Researcher: The target is a cyclic nucleotide-binding domain-containing protein from a Poribacteria bacterium.

Target sequence: MADVTREDLRRFCQGMPVGIFDGLEDEQLDAIAAITQRETFDDQQVIIEDGSDGDTMYLLLSGKVRVTKKLFFRSGRTIAQGEREIIELPAEWNPYFGELALFDAASIRTATVAGSEAGEYGVINNADFYALAEGDHDIGYVVLKNVLMKAVGTIRSGNQNVINLTTALSFSLTSR

Starting binder: HDPVLDQFRDVADYAFSVAAAFLNGAPRSEVLEMLDEFEARLEDLVEKFDADPDSEVTDDQINLLVQIYDAIAGHYPI

The predicted pose of the binder on its target:
Amino acid sequence: MADVTREDLRRFCQGMPVGIFDGLEDEQLDAIAAITQRETFDDQQVIIEDGSDGDTMYLLLSGKVRVTKKLFFRSGRTIAQGEREIIELPAEWNPYFGELALFDAASIRTATVAGSEAGEYGVINNADFYALAEGDHDIGYVVLKNVLMKAVGTIRSGNQNVINLTTALSFSLTSR
Amino acid sequence: HDPVLDQFRDVADYAFSVAAAFLNGAPRSEVLEMLDEFEARLEDLVEKFDADPDSEVTDDQINLLVQIYDAIAGHYPI
């Protein structure tokens, strides 16, 4: 398996709202590459299983992955809990996932991530990241700040969605 | 004399409690425990709803409770 290179990681210096490596110098990208393992995945291959322990995060280098969660869904008048697709992540979006592992080495996974088009990903474990960050606090600060900025956006969107739905529920109760 | 409607209102009150805990930043473990209870209440309501075609409760009202459950449960990152 070919090593991950600085050029493989440079894509992740850009993103919305910000790339995970935005603000790192070339030498710092080399340091990240040194702790990143390149692996292949097939279509339908499970990369992260909901409910499992995990200490790794992933950078999608090529292909596409699908994120699913155990949620309720309706089929006619019946309700069942099952795997429901949340989002599909193509590599051209420079997505990363499993990043909760950067904050909690024993975190329980809350979704399943599986290949939906074969490709490659970079894998970084918690221990290697923190060993690197202890040696270069600028890497630690930049990466964790960028991850936090993404997380803040996710939190805000999720909260607004819950507010909108509970508002609709309140109207349903008062209109009766 | 519409027991499904009474139950719907009770489940809706619980849904508001879960949403409030979530929006106020209650610990993840506390919200997940509340979601387990919400799930149980929702399953029982749906069973009663399916069994009573004369109830005033609508499919849209049931769907709204399901959407609230899913929105909160689906929020937690990978």
């Amino acid at each position: 398996m070919a090593d991950v290179t600085r050029e493989d990681l440079r894509r992740f210096c850009q993103g919305m709202p910000v790339g995970i490596f935005d603000g790192l110098e070339d030498e710092q990208l080399d340091a990240i590459a040194a702790i990143t393992q390149r692996e292949t995945f097939d279509d339908q291959q499970v990369i992260i299983e909901d409910g499992s322990d995990g200490d790794t995060m992933y950078l999608l280098l090529s292909g596409k992955v699908r994120v699913t969660k155990k949620l309720f869904f309706r089929s006619g008048r019946t309700i069942a809990q099952g795997e429901r697709e949340i989002i599909e992540l193509p590599a051209e979006w420079n997505p990363y996932f499993g990043e909760l592992a950067l904050f909690d080495a024993a975190s329980i996974r809350t979704a399943t991530v599986a290949g939906s088009e074969a490709g490659e990903y970079g894998v970084i474990n918690n221990a290697d990241f923190y060993a690197l960050a202890e040696g270069d606090h600028d890497i630690g600060y930049v990466v964790l700040k960028n991850v936090l900025m993404k997380a803040v956006g996710t939190i805000r969107s999720g909260n607004q969605n819950v507010i909108n739905l509970t508002t609709a529920l309140s109207f349903s109760l008062t209109s009766r | 004399h519409d027991p499904v409607l009474d139950q719907f209102r009770d489940v809706a009150d619980y849904a508001f409690s879960v949403a409030a805990a979530f929006l106020n930043g209650a610990p993840r473990s506390e919200v997940l425990e509340m979601l387990d209870e919400f799930e149980a209440r929702l399953e029982d309501l749906v069973e009663k709803f399916d069994a009573d075609p004369d109830s005033e409760v609508t499919d849209d009202q049931i769907n709204l409770l399901v959407q609230i459950y899913d929105a909160i449960a689906g929020h937690y990152p990978i």

Modeller: All structures and binding effects here are computed, not measured.

Researcher: What happens if the binder takes glutamate 43 to glutamine, leucine 65 to lysine and histidine 75 to tyrosine?

Modeller: Predicted affinity falls sharply, with no reliable placement of the binder. Originally these residues lie against the target's Phe72, Leu169 and Ile155, respectively. Putting lysine's charge beside Leu169 may be costly, though the mutations cannot be separated.

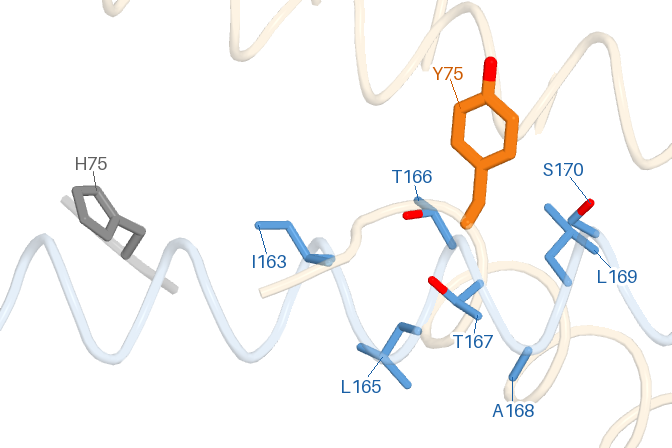
Histidine 75 to tyrosine, overlaid on the parent's pose near target residues including Leu169, with the old side chain gray, the new orange and the target blue. Here and below, any dashes link polar atoms that lie close in one sampled model; the text goes by what most predictions agree on, which may be fewer bonds.

Researcher: And leucine 23 to methionine with isoleucine 78 to lysine?

Modeller: These are expected to hurt badly, and the pose becomes uncertain. Leu23 meets the target's Asn159, Val162 and Ile163, while Ile78 sits among its Ile48, Val67, Gly98 and Val113. Such greasy surroundings probably suit lysine poorly.

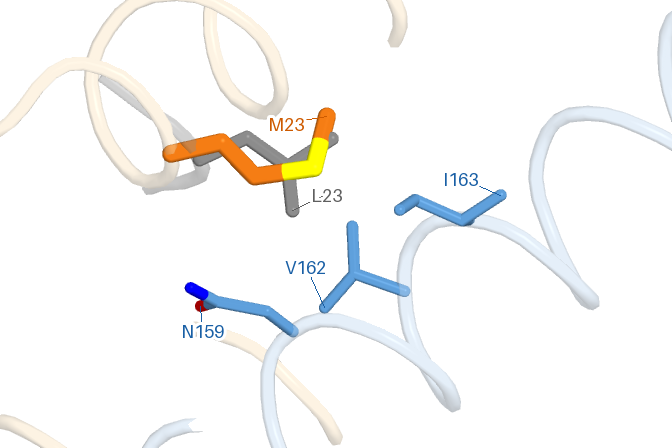
Leucine 23 to methionine, with target Asn159, Val162 and Ile163.

Researcher: What about aspartate 59 to tyrosine and glutamine 61 to tyrosine?

Modeller: The predicted effect is strongly negative, again without a trustworthy pose. Asp59 forms a salt bridge with the target's Arg74, and Gln61 hydrogen-bonds to its Ser172. Bulky, neutral rings may be unable to replace those pairings.

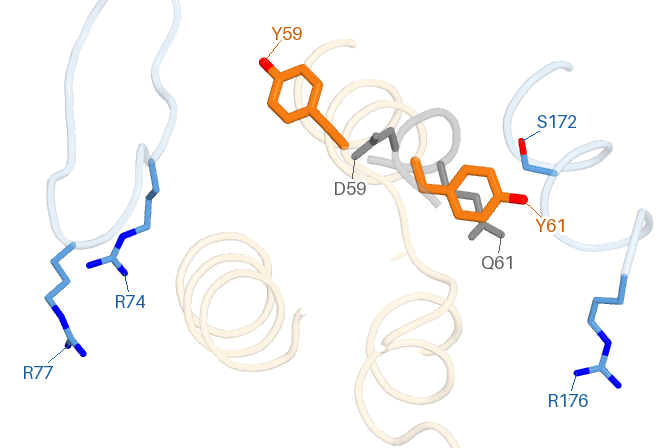
Aspartate 59 to tyrosine and glutamine 61 to tyrosine, with target Arg74, Arg77, Ser172 and Arg176.

Researcher: Suppose we make glutamate 39 to glutamine and aspartate 70 to asparagine.

Modeller: Predicted affinity rises, and this design becomes the parent. Gln39, in the second helix, stays against the target's Phe72 and adds a hydrogen bond to its Gln81. Asn70, in the third, gives up the salt bridge to target Arg84 but retains the hydrogen bond to Phe72's backbone. Neutral amides may suit this partly hydrophobic strand surface better than acids.

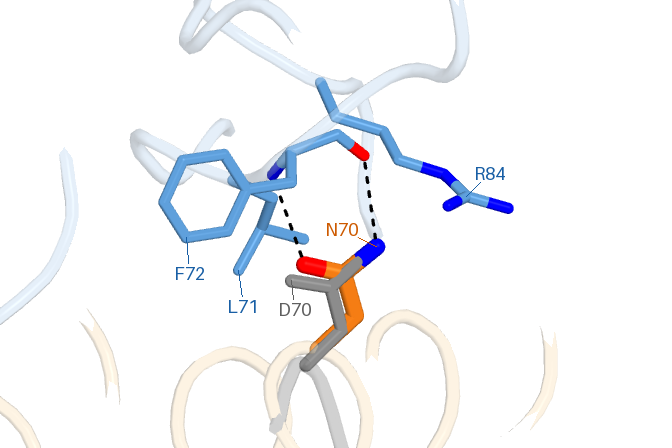
Aspartate 70 to asparagine, with target Leu71, Phe72 and Arg84.

Researcher: How about alanine 12 to glycine, aspartate 50 to tyrosine and isoleucine 78 to leucine?

Modeller: Predicted affinity is about level, so the parent stays. Gly12 only grazes the target's Leu169 and Leu173. Tyr50 replaces a salt bridge to target Arg77 with a hydrogen bond, and Leu78 leaves the hydrophobic pocket for target Lys70. The contacts don't explain why these losses cost so little.

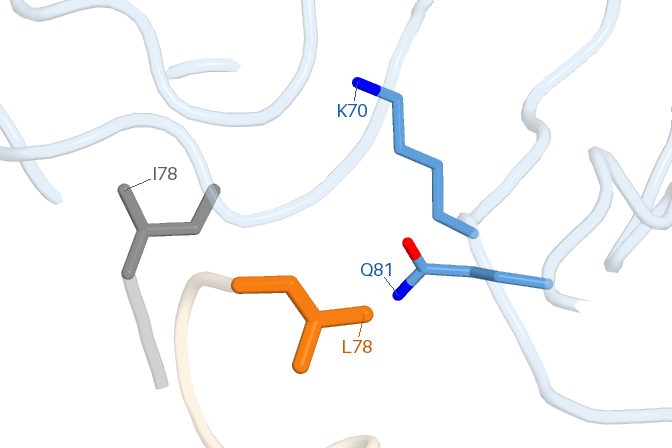
Isoleucine 78 to leucine, with the parent overlaid on the new pose beside target Lys70 and Gln81.

Researcher: What do asparagine 70 to leucine and glycine 74 to tryptophan do?

Modeller: They are expected to hurt. Trp74 reaches the target's Val67, Ile86 and Ala111, where glycine offered no side chain. Leu70, however, shifts toward target Lys69 and cannot hydrogen-bond to the backbone of target Phe72. That loss may outweigh the added packing.

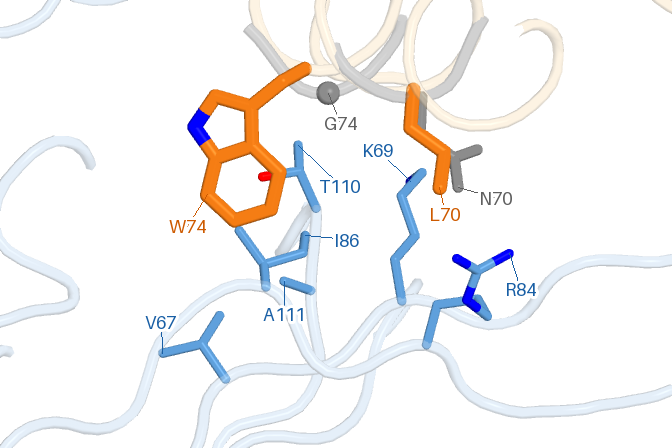
Glycine 74 to tryptophan and asparagine 70 to leucine, with the parent overlaid on the new pose near target Val67, Lys69 and Ile86.

Researcher: And phenylalanine 16 to leucine with asparagine 63 to leucine?

Modeller: The predicted effect is negative. In the first helix, Leu16 still touches the target's Thr166 and Leu169 but no longer reaches its Ser170 and Leu173. Leu63 drops the hydrogen bond to target Arg74. Either loss could be responsible.

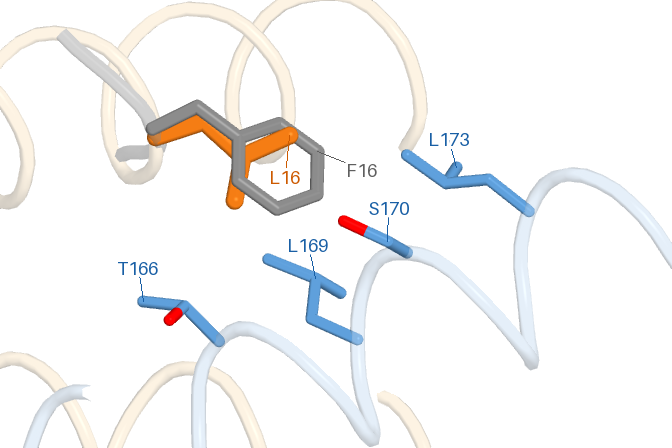
Phenylalanine 16 to leucine, with target Thr166, Leu169, Ser170 and Leu173.

Researcher: What about alanine 19 to isoleucine and glutamate 43 to methionine?

Modeller: Predicted affinity drops steeply. Ile19 presses against the target's Val162 and Thr166, which alanine only skimmed, and Met43 remains on its Phe72. Elsewhere, binder Phe8 loses target Leu169 and binder Phe16 loses target Ser170, so the extra bulk may wedge the helices apart.

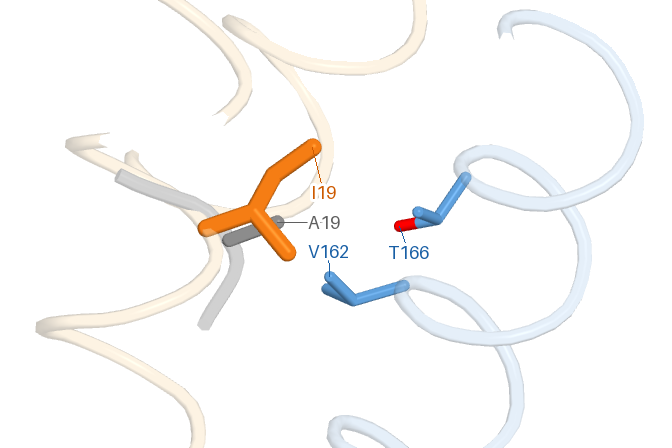
Alanine 19 to isoleucine, with target Val162 and Thr166.

Researcher: How do phenylalanine 22 to asparagine and glycine 74 to isoleucine fare?

Modeller: They are expected to help, and both carry forward into the parent. Asn22 largely lets go of the target's Val162, while Ile74 settles against its Leu71 and Ile86. Nearby, the binder's Tyr76 gains a hydrogen bond to target Glu99 and contact with Ala151 and Thr154. Filling the space at 74 plausibly helps seat the binder's tail.

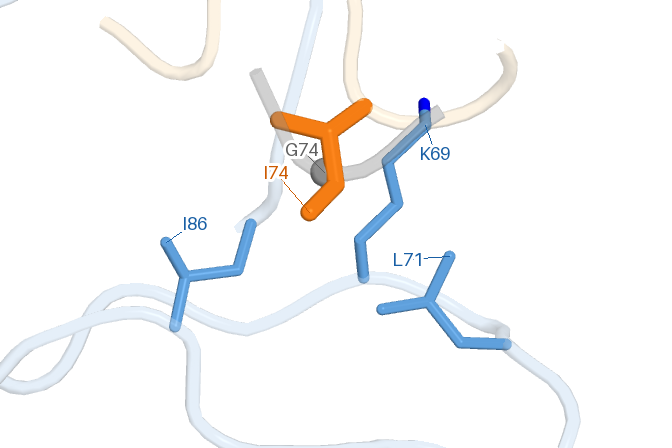
Glycine 74 to isoleucine, with target Lys69, Leu71 and Ile86.

Researcher: Take phenylalanine 16 to tyrosine with asparagine 70 to leucine.

Modeller: Predicted affinity falls. Tyr16 keeps most of the ring's packing and adds hydrogen bonding to the target's Ser170. Leu70 touches target Leu71 and Arg84 but forfeits the bond to Phe72's backbone, and binder Tyr76 loses its bond to target Glu99. Leu70 recurs from an earlier setback, making it the likelier cause.

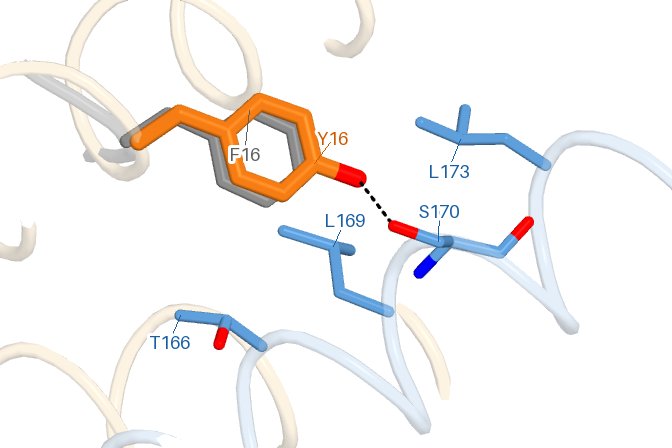
Phenylalanine 16 to tyrosine, with target Thr166, Leu169, Ser170 and Leu173.

Researcher: What about asparagine 70 to valine and tyrosine 76 to glutamine?

Modeller: The predicted effect is large and negative. Val70 scarcely reaches the target and has no polar group for its backbone. Gln76 abandons tyrosine's hydrogen bonds to target Glu99 and Thr110, along with its packing against Leu100, Ala151 and Thr154. Both sites probably lose their grip.

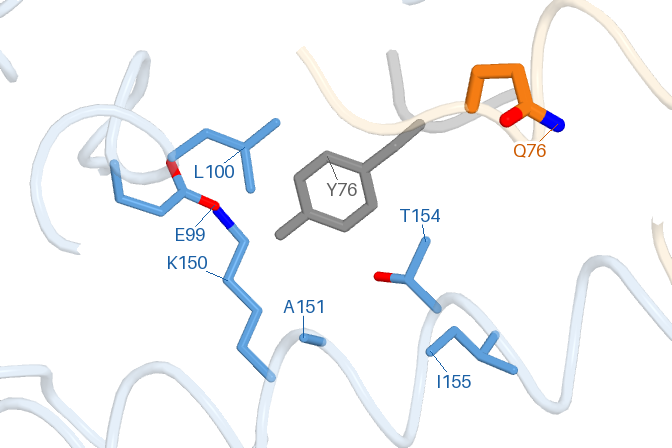
Tyrosine 76 to glutamine, with target residues including Glu99, Leu100, Ala151 and Thr154.

Researcher: And aspartate 50 to glycine with leucine 64 to methionine?

Modeller: Predicted affinity hardly moves, and neither mutation is kept. Met64 preserves contact with the target's Ala168 and Leu169 and extends to its Ser172. Gly50 surrenders the salt bridge to target Arg77. Since the Tyr50 design also held level, that bridge seems dispensable.

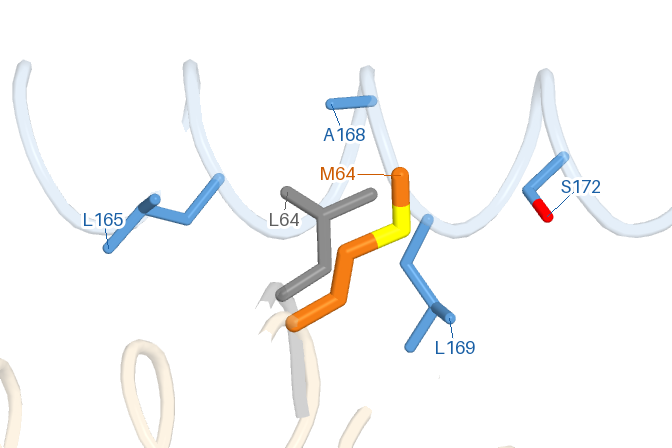
Leucine 64 to methionine, with target Leu165, Ala168, Leu169 and Ser172.

Researcher: Suppose we combine glutamine 61 to alanine, leucine 65 to alanine and valine 66 to asparagine.

Modeller: That is expected to hurt severely, leaving no dependable pose. In the parent, these third-helix residues hydrogen-bond to the target's Ser172, touch its Leu169 and touch its Phe72, respectively. Shortening the first two and making the last polar probably removes too much support.

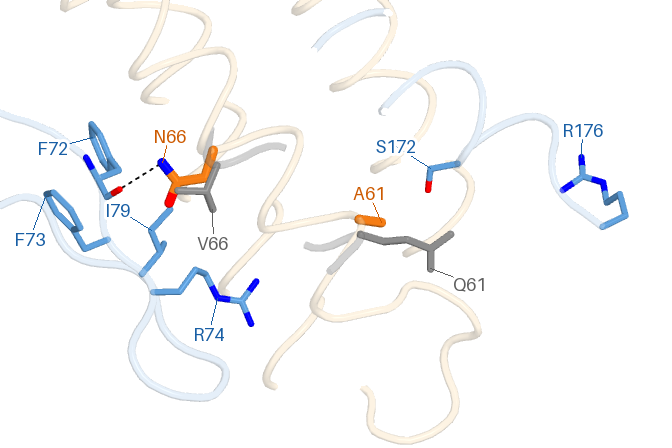
Valine 66 to asparagine and glutamine 61 to alanine, with target residues including Phe72 and Ser172.

Researcher: What of alanine 51 to glutamate, glutamine 67 to glutamate and isoleucine 78 to valine?

Modeller: The predicted effect is positive, giving a new parent. Position 51 makes no lasting target contact before or after, and Glu67 lies against the target's Leu165 as glutamine did. Val78 keeps target Ala111 and Val113, exchanges Val67 for Phe97, and hydrogen-bonds through its backbone to Thr110. The smaller branched side chain may fit better, though its contribution isn't isolated.

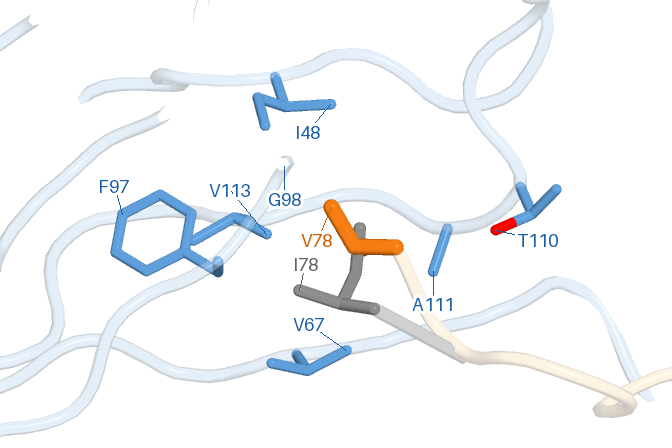
Isoleucine 78 to valine, with target residues including Phe97, Thr110, Ala111 and Val113.

Researcher: And glutamate 67 to glutamine with tyrosine 76 to phenylalanine?

Modeller: Predicted affinity falls a long way. Gln67 still meets the target's Leu165. Phe76 stays by target Thr110 but loses Glu99, Leu100, Ala151 and Thr154. Earlier parents accommodated Gln67, so I suspect the missing hydroxyl, which may hold the ring in place through Glu99.

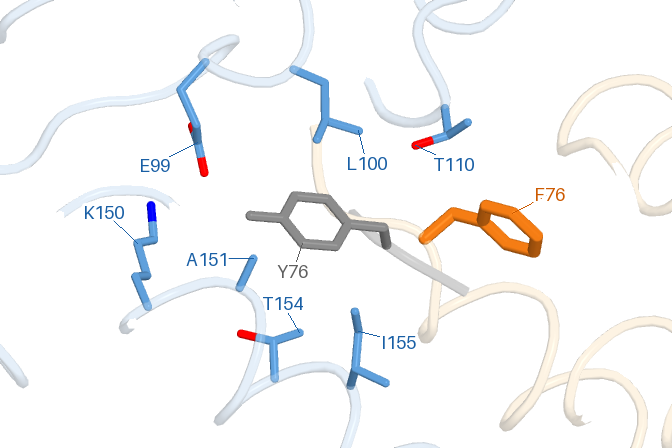
Tyrosine 76 to phenylalanine, with target residues including Glu99, Leu100, Thr110 and Thr154.

Researcher: How about leucine 23 to tyrosine and glutamine 39 to tyrosine?

Modeller: These are expected to hurt. Tyr23 retains the target's Asn159 but loses its hydrophobic Val162 and Ile163. Tyr39 trades the hydrogen bond to target Gln81 for contact with Ile79, while binder Leu42 and Glu43 come away from target Phe72. The rings may be too bulky here.

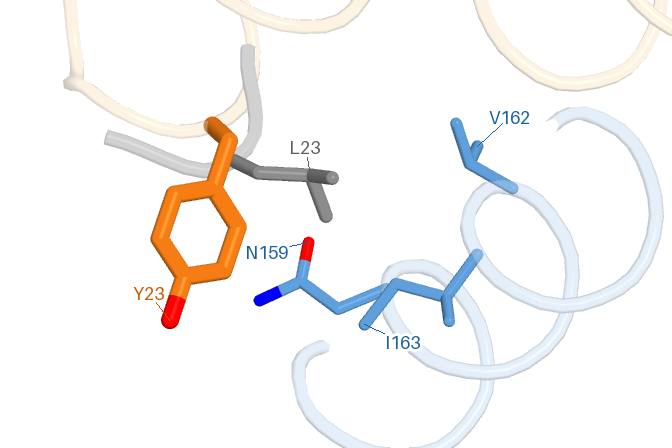
Leucine 23 to tyrosine, with target Asn159, Val162 and Ile163.

Researcher: What about alanine 12 to glutamate, isoleucine 74 to phenylalanine and tyrosine 76 to phenylalanine?

Modeller: The predicted effect is heavily negative. Glu12 puts a charge against the target's Leu169 and Leu173. Phe74 keeps target Leu71 and Ile86 and adds Lys69, but Phe76 retains only target Thr154. This again points toward the tyrosine hydroxyl, although the other mutations may contribute.

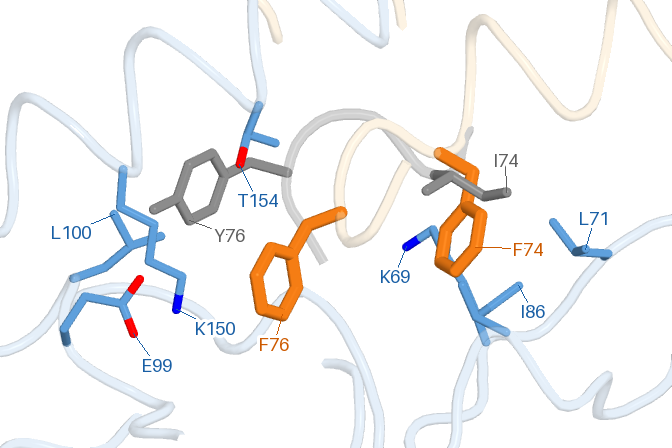
Tyrosine 76 to phenylalanine and isoleucine 74 to phenylalanine, with target residues including Leu71, Ile86, Glu99 and Thr154.

Researcher: Which design is best overall?

Modeller: The one carrying Asn22, Gln39, Glu51, Glu67, Asn70, Ile74 and Val78. Its predicted affinity is far above the starting binder's, and its interface is modelled with confidence.

Its sequence: HDPVLDQFRDVADYAFSVAAANLNGAPRSEVLEMLDEFQARLEDLVEKFDEDPDSEVTDDQINLLVEIYNAIAIHYPV

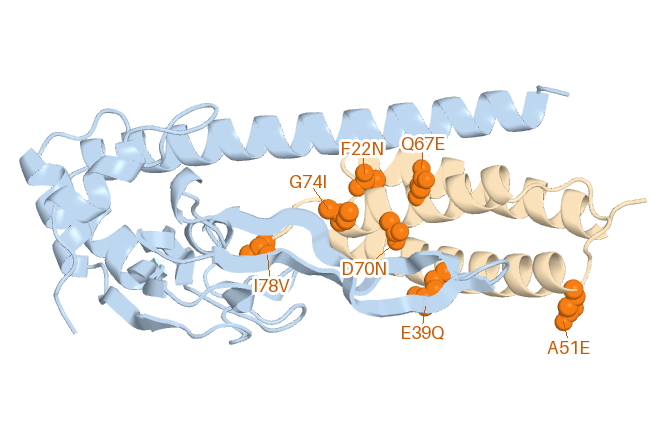
The whole final complex, with the target pale blue, the binder pale orange and the mutated side chains as orange spheres.

Researcher: So what does this target want from a binder?

Modeller: The predictions favor hydrophobic cover along the target helix from Val162 to Leu173, supplied by the binder's Phe8, Phe16, Leu23, Leu64, Leu65 and Ile68, with small residues at 12 and 19. Around target Phe72, they favor binder Val66 plus amides at 39 and 70, which hydrogen-bond to the target's Gln81 and Phe72 backbone. Binder Asp59 and Asn63 supply polar partners for target Arg74, as Gln61 does for Ser172.

Toward the binder's end, they favor isoleucine at 74, tyrosine at 76 with its hydroxyl on target Glu99, and a compact hydrophobic residue at 78. Position 50 appears tolerant. Though every comparison involves combined mutations, the predictions argue against replacing Tyr76, making position 70 hydrophobic, adding bulk at 19 or 23, and placing charges at 12, 65 or 78.